Interviewer: The target is a bacterial PaaI family thioesterase: MLAKMLRGEAPPPPIAQTLGFVWTVVEPGRAVCEMEAAPRLGNLVGALHGGVLCTLADAAMGAAHAAMLADGESNTTVELKINFLRPVQKGRLRAVATVLKQGRSLAYAECEVQDQDQELVAKVSGTFIVLRGPAPGPDLGADRS

The starting minibinder is: GKVKLPPVPEDATPADLRAALASLLAYGDDDEPVPPEEEIATARQFEKQFPKLVKQVRKNLGPDAEAEVSYYKSIFYLIVDTLIANAQ

Here is the predicted structure of the unmutated complex.
């Protein structure tokens, strides 16, 4: 799926179409997402909504990790943390993601979101997990209370 | 090598939940990844031990800890359930 999208043989996922971002680099352990900050994505005071930056970084980190995986494997985000370091009102954004550590099933990645002047807008880290079968097992099991 | 949770401290706090999660997340060495059987054994060990740690944190801090407890429980069981499902 990811490879087909990059070759232009499949459409980008709906969230990428909705927010207007694209993957410009995807390779094992590294990816770049880019987008234009747009007024329709602003918060009440006209700055780009922080959730948009979070989505852009998550998409970059997710692709960097997915590109390391075997056929039939997929991934999902376990958690992420974002620090918002500079407000954005307009201009081009780049989310540069790197997988720093990969175990058998768990990976740690970081992402820097930069504006068109290469100033750091946000710093993000996240944990990703490989999916190799059907969705996680039955509902919450014993001793989850 | 295998990751083991230490005995539950009597003075357990949410920091101990974070430390347990970090142990479960043992990202491993890219050159020497954890074998599947060790990963599953670790997941099942944590499945047995983590509720005891949660119980002790709740005992020590009561309702004041519930937001952090809920947060770490959600992440912990997402990982454990996924690791177990991956083995099927």
């Amino acid at each position: 799926m990811l490879a087909k999208m990059l070759r232009g043989e499949a459409p980008p996922p709906p969230i990428a179409q909705t927010l207007g971002f694209v993957w410009t680099v995807v390779e094992p352990g590294r990816a770049v997402c880019e987008m234009e900050a747009a007024p329709r994505l602003g918060n009440l005071v006209g700055a780009l909504h922080g959730g948009v930056l979070c989505t852009l970084a998550d998409a970059a980190m997710g692709a960097a990790h997915a590109a390391m995986l075997a056929d039939g494997e997929s991934n999902t985000t376990v958690e992420l943390k974002i620090n918002f370091l500079r407000p954005v009102q307009k201009g081009r954004l780049r989310a540069v993601a790197t997988v720093l550590k990969q175990g058998r099933s768990l990976a740690y990645a970081e992402c820097e979101v930069q504006d068109q002047d290469q100033e750091l807008v946000a710093k993000v880290s996240g944990t990703f997990i490989v999916l190799r079968g059907p969705a996680p097992g039955p509902d919450l099991g014993a001793d989850r209370s | 090598g295998k990751v083991k949770l230490p005995p539950v401290p009597e003075d357990a706090t949410p920091a101990d939940l974070r430390a347990a999660l970090a142990s479960l997340l043992a990202y491993g060495d890219d050159d020497e990844p954890v074998p599947p059987e060790e990963e599953i054994a670790t997941a099942r060990q944590f499945e047995k031990q983590f509720p005891k740690l949660v119980k002790q944190v709740r005992k020590n801090l009561g309702p004041d800890a519930e937001a952090e407890v809920s947060y770490y429980k959600s992440i912990f069981y997402l990982i454990v359930d996924t690791l177990i499902a991956n083995a099927q």

Designer: Every structure and every effect on binding discussed here is computed, not measured.

Interviewer: What happens to binding if we go with Y71A?

Designer: It is predicted to weaken. Tyr71, in the binder's third helix, only grazes target Glu79, and the alanine mutant has no reliable pose. So faint a contact hardly explains the loss; the ring may also support the binder's own fold.

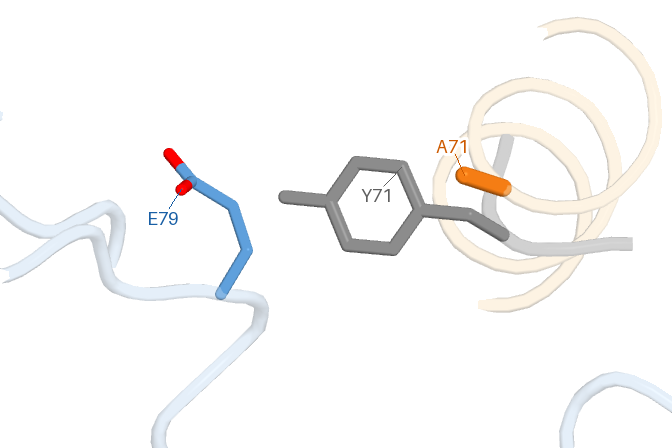
Y71A beside target Glu79, with the old side chain gray, the new one orange and target residues blue. The close-ups each come from a single predicted structure, whose polar contacts are dashed; a bond that most other predictions lack is treated as absent in the text.

Interviewer: Should I expect I75N to leave binding intact, or change it?

Designer: Change it, for the worse, the prediction says. Ile75, a turn along the same helix, brushes target Val78 and Glu79. Asparagine leaves the placement uncertain, perhaps because a polar amide fits poorly beside the valine.

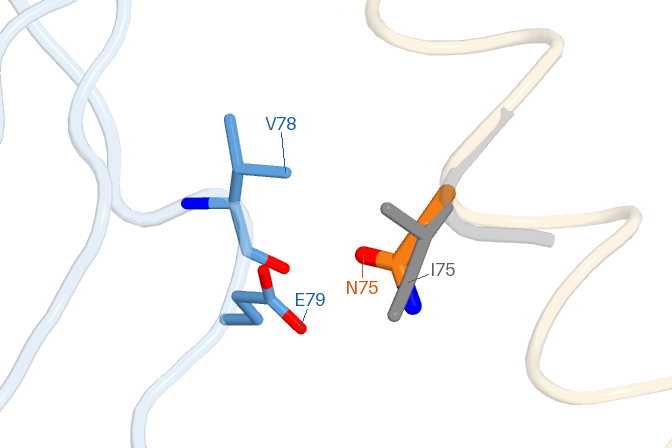
I75N with target Val78 and Glu79.

Interviewer: Say whether Y27F raises binding.

Designer: It doesn't; predicted binding is flat. In the binder's first helix, either ring rests against target Lys101, Leu106, Ala107 and Tyr108. Phenylalanine loses the hydrogen bond to target Thr127 and a backbone bond to Gly103, which suggests the packing matters more. We keep tyrosine.

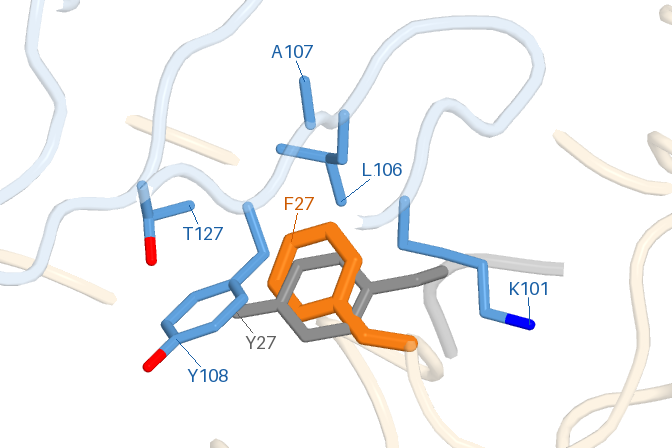
Y27F among target Lys101, Leu106, Ala107, Tyr108 and Thr127.

Interviewer: What does L83R do to binding?

Designer: Modelled binding gets weaker. Leu83, in the binder's third helix, lies against target Ile129. With arginine no dependable pose emerges, plausibly because a charged group is costly to bury against a hydrocarbon side chain.

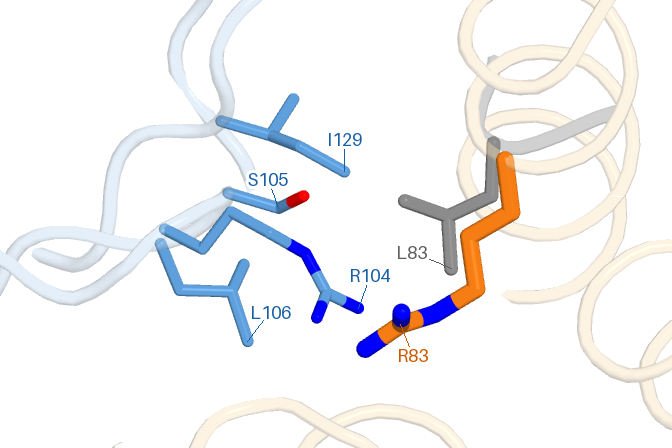
L83R near target Arg104, Ser105, Leu106 and Ile129.

Interviewer: Would N86R preserve binding, or alter it?

Designer: Alter it, with a predicted loss. Near the end of the binder's third helix, Asn86 hydrogen-bonds to the backbone of target Val130 and Arg132 and leans on that arginine. The mutant cannot be placed with confidence. Arginine is probably too long for those bonds, and would bring like charges together.

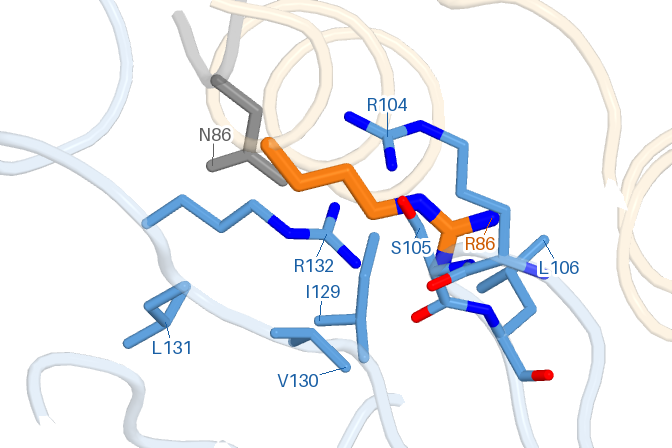
N86R laid onto the earlier design's pose, near target Val130, Leu131 and Arg132.

Interviewer: Tell me whether D29E strengthens binding.

Designer: It doesn't; the computed result is about level. Asp29, in the binder's first helix, makes only glancing contact with target Lys101. Glutamate keeps the charge and adds reach, but its pose is uncertain, so I can't say what it touches. Aspartate stays.

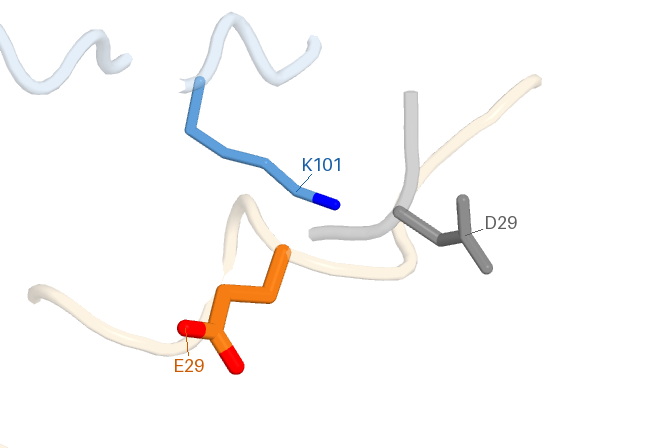
D29E beside target Lys101.

Interviewer: What happens if we go with L78E?

Designer: Binding is expected to fall. Leu78, in the binder's third helix, packs against Val78 on a target strand. The glutamate mutant finds no convincing placement, likely because a carboxylate gives up water there and gets no partner in return.

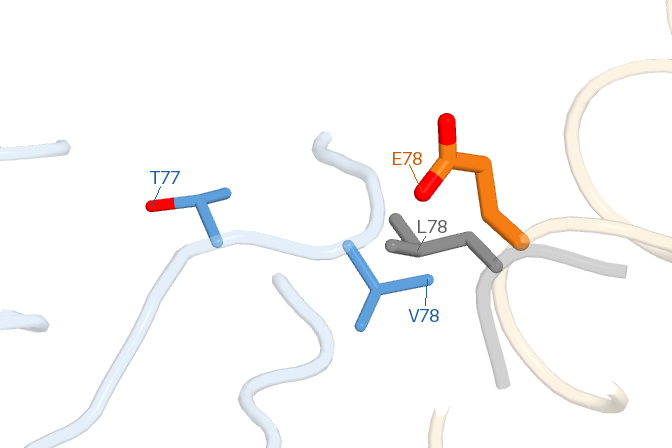
L78E with target Thr77 and Val78.

Interviewer: Should I expect N86Q to leave binding as it is?

Designer: No, it changes for the worse in the prediction, and the pose becomes doubtful. Glutamine keeps the amide but extends it by one carbon. I infer that the bonds to the backbone of target Val130 and Arg132 need asparagine's exact reach.

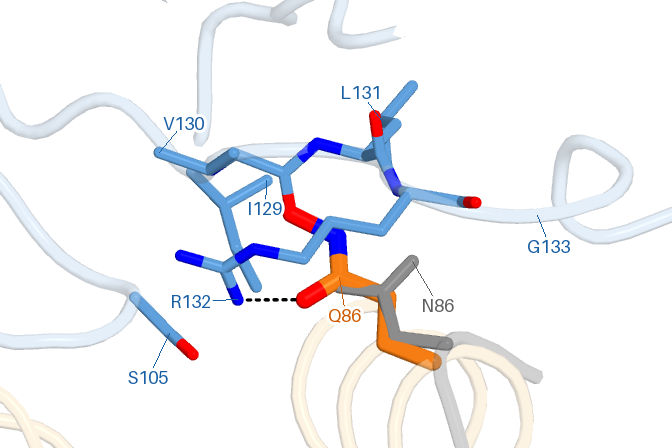
N86Q near target Val130, Leu131, Arg132 and Gly133.

Interviewer: Say whether L25K raises binding.

Designer: It does, by a large predicted margin. Leu25, in the binder's first helix, packs against target Leu106 and Thr127. Lysine keeps the Thr127 contact and forms a salt bridge with target Glu79. Its long carbon chain seems to stand in for leucine while its tip reaches the acid. Binder Tyr71 also gains a hydrogen bond to Glu79, and binder Leu78 meets target Leu140. This mutant becomes the incumbent, the design we build on and compare against.

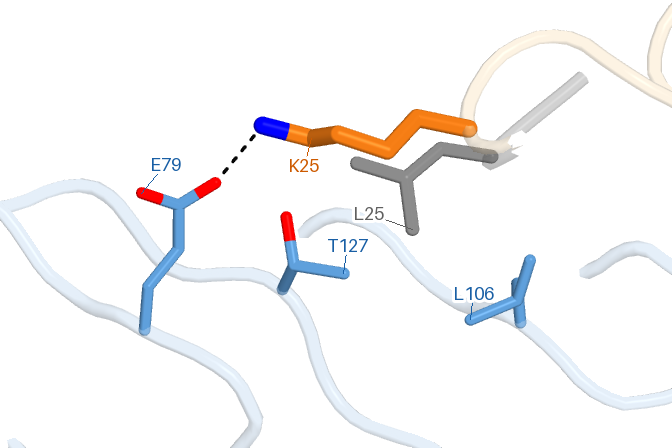
L25K with target Glu79, Leu106 and Thr127.

Interviewer: What becomes of binding with L83D?

Designer: It is predicted to get much weaker, with no trustworthy pose to replace leucine's packing on target Ile129. Both charges have now cost something at this binder position, suggesting that it needs a nonpolar side chain.

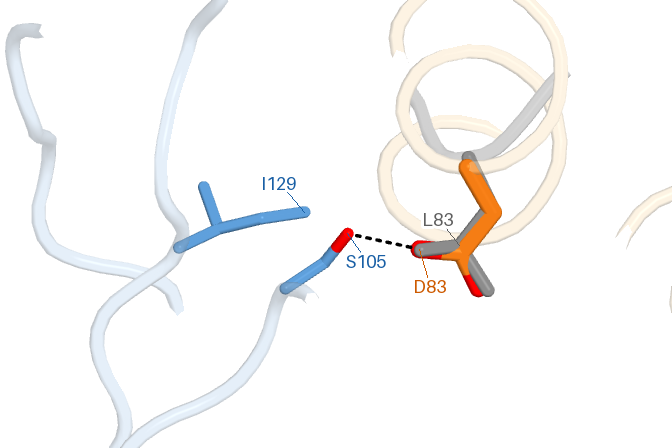
L83D near target Ser105 and Ile129.

Interviewer: Does E39D leave binding intact, or change it?

Designer: It changes it, for the worse, as modelled. Glu39, in the binder's second helix, packs and forms a salt bridge with target Arg104, and hydrogen-bonds to Ser105. The shorter aspartate retains only the salt bridge. Reach may matter, but other contacts shift too: binder Pro36 leaves Arg104 and binder Leu78 leaves target Leu140, while the first helix gains backbone bonds. The cause is hard to isolate.

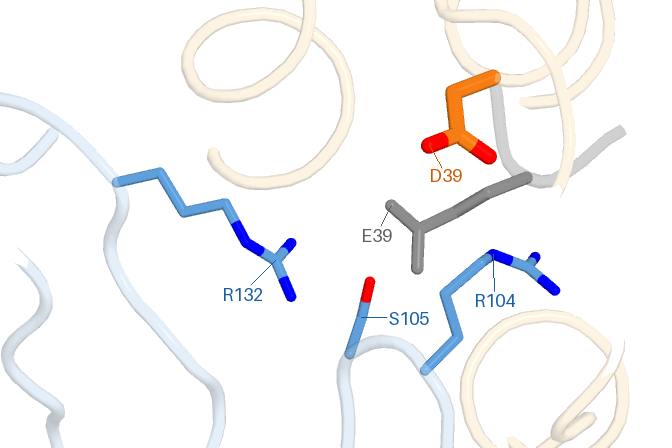
E39D with target Arg104, Ser105 and Arg132.

Interviewer: Tell me whether K25R improves binding.

Designer: It doesn't; it lowers it in the prediction. Arginine still pairs with target Glu79, but rests on Leu106 instead of Thr127. Binder Pro36 and Glu39 lose their packing on target Arg104, while the first helix picks up backbone bonds. Charge alone apparently isn't enough, and lysine's slimmer tip may fit better.

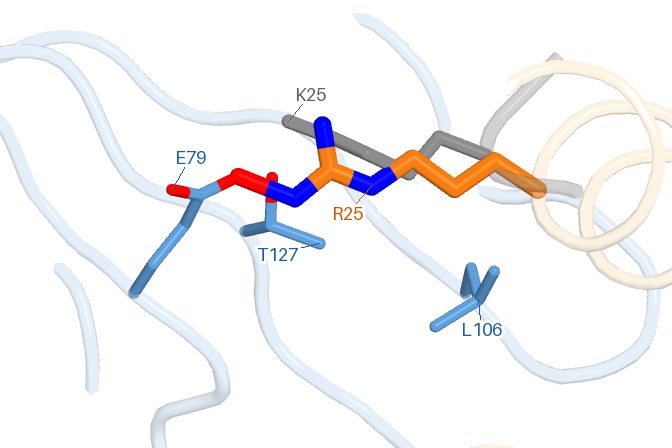
K25R with target Glu79, Leu106 and Thr127.

Interviewer: What happens to binding if we go with P51K?

Designer: It is predicted to improve. Pro51, in the binder's second helix, has no lasting contact with the target. Lysine hydrogen-bonds to the backbone of target Asp143, despite sitting near the like charge of Arg144. That bond may help, as may removing a proline from a helix.

Elsewhere, binder Lys25 gains packing on target Leu106, and the backbones of binder Tyr27 and Gly28 bond to target Arg104 and Ser105. Binder Pro36 and Glu39 lose contacts much as they do with E39D and K25R, so those losses alone probably don't explain either setback. The incumbent now carries L25K and P51K.

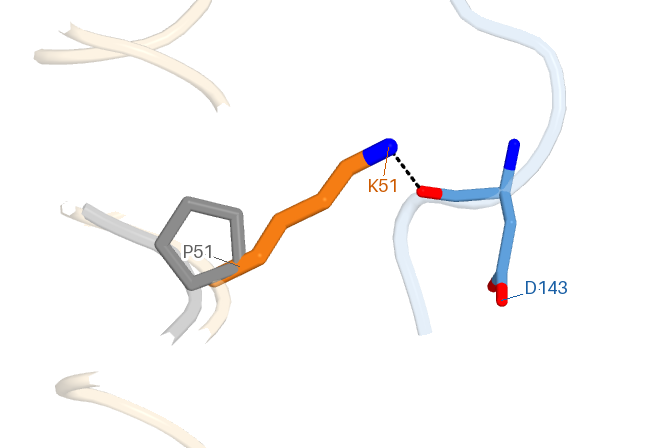
P51K beside target Asp143.

Interviewer: Should I expect I75F to preserve binding, or change it?

Designer: Change it, for the worse, by the computation. In the incumbent, Ile75 packs against target Glu79; phenylalanine touches both Glu79 and Val78. The added contact doesn't explain a loss, though the ring might crowd the site. With the asparagine result, it suggests that size matters here as well as nonpolar character.

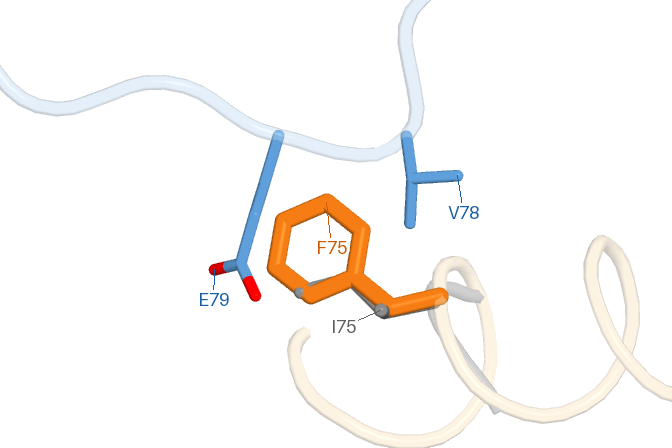
I75F with target Val78 and Glu79.

Interviewer: Say whether D29F raises binding.

Designer: It does, according to the prediction. The incumbent's Asp29 packs only against target Lys101, whereas phenylalanine spreads across Lys101, Leu106, Ala107 and Tyr108, the patch binder Tyr27 covers in the starting design. Neighbouring binder Asp30 also gains a salt bridge with target Arg104. Since glutamate brings no gain at position 29, covering nonpolar surface looks more useful than offering an acid to the lysine. D29F joins the incumbent.

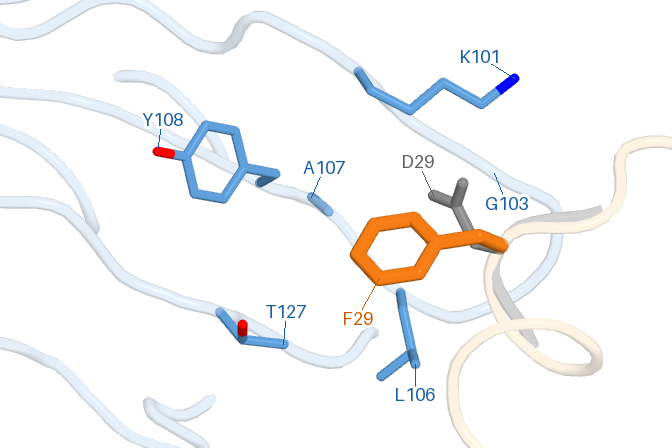
D29F among target Lys101, Gly103, Leu106, Ala107, Tyr108 and Thr127.

Interviewer: What does D30P do to binding?

Designer: Predicted binding drops sharply. Asp30, in the loop after the binder's first helix, holds target Arg104 through backbone hydrogen bonds and a salt bridge. Proline has neither a charge nor a backbone NH, and makes no stable contact. Binder Tyr27 and Gly28 also lose backbone bonds to target Arg104 and Ser105, so the stiff ring probably distorts the whole segment. New contacts from binder Val34, Leu78 and Ile79 don't compensate.

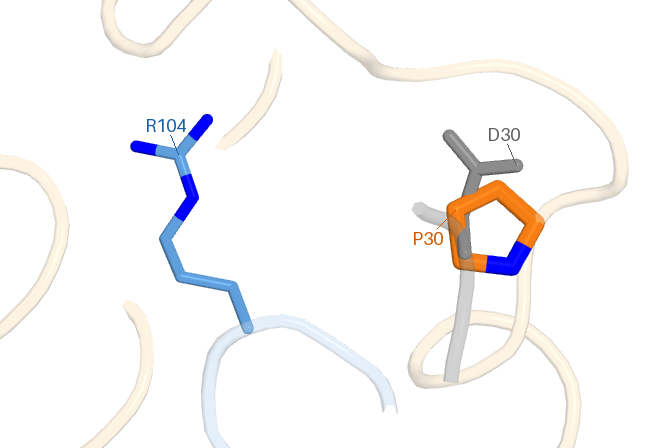
D30P beside target Arg104.

Interviewer: Would N86Y leave binding intact, or change it?

Designer: Change it, and the predicted loss is large. Tyrosine touches more of the target, namely Leu131, Arg132, Gly133, Ala135 and Pro136, and hydrogen-bonds to the backbone of Gly133 and Pro134. But asparagine's bonds to the Val130 and Arg132 backbone are gone. All three larger replacements fare worse, which suggests those particular bonds are worth more than broader contact with the loop.

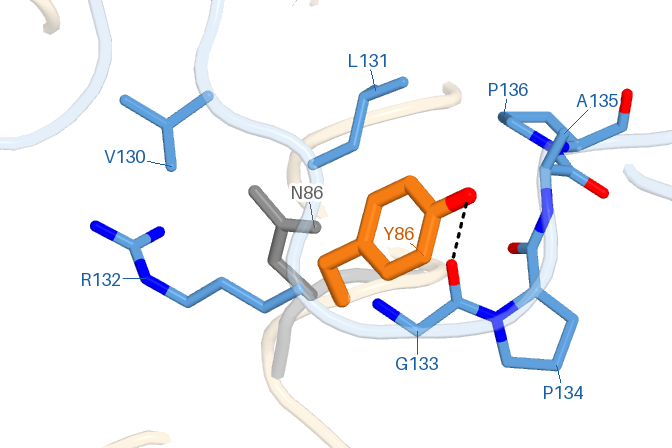
N86Y along the target stretch from Val130 to Pro136.

Interviewer: Which design comes out best overall?

Designer: The one carrying L25K, P51K and D29F. Its modelled interface is confident, and it is predicted to bind far better than the starting design: GKVKLPPVPEDATPADLRAALASLKAYGFDDEPVPPEEEIATARQFEKQFKKLVKQVRKNLGPDAEAEVSYYKSIFYLIVDTLIANAQ

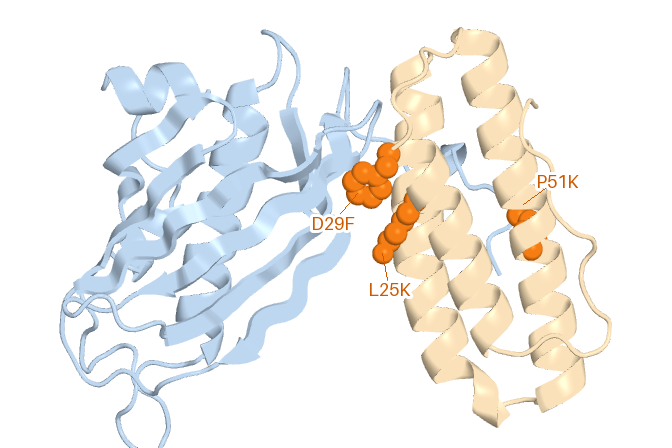
The whole final complex, with the target pale blue, the binder pale orange and side chains that differ from the start as orange spheres.

Interviewer: So what does this target want from a binder?

Designer: The predictions favor nonpolar packing on its strands, with well-placed charges around it. Target Glu79 pairs best with lysine at binder position 25, joined by a hydrogen bond from binder Tyr71. The target patch of Lys101, Leu106, Ala107 and Tyr108 suits an aromatic ring, now binder Phe29. Target Arg104 takes the acids of binder Asp30 and Glu39, while the binder backbone around Gly28 bonds to that same target segment.

Along the binder's third helix, they favor aliphatic residues at 75, 78, 79 and 83, around target Val78 and Ile129, and asparagine at 86 for the backbone of target Val130 and Arg132. Binder Glu47 and Asp81 pair with target Arg144, though neither is tested by substitution. Lysine is favored over proline at binder position 51, even though its bond to target Asp143 isn't evident in the final model.

The predictions argue against charges at binder positions 78 and 83, proline at 30, alanine at 71, an amide or a ring at 75, and larger residues at 86. Even keeping the charge can cost predicted binding, as K25R and E39D show, and touching more of the target is no guarantee of a gain.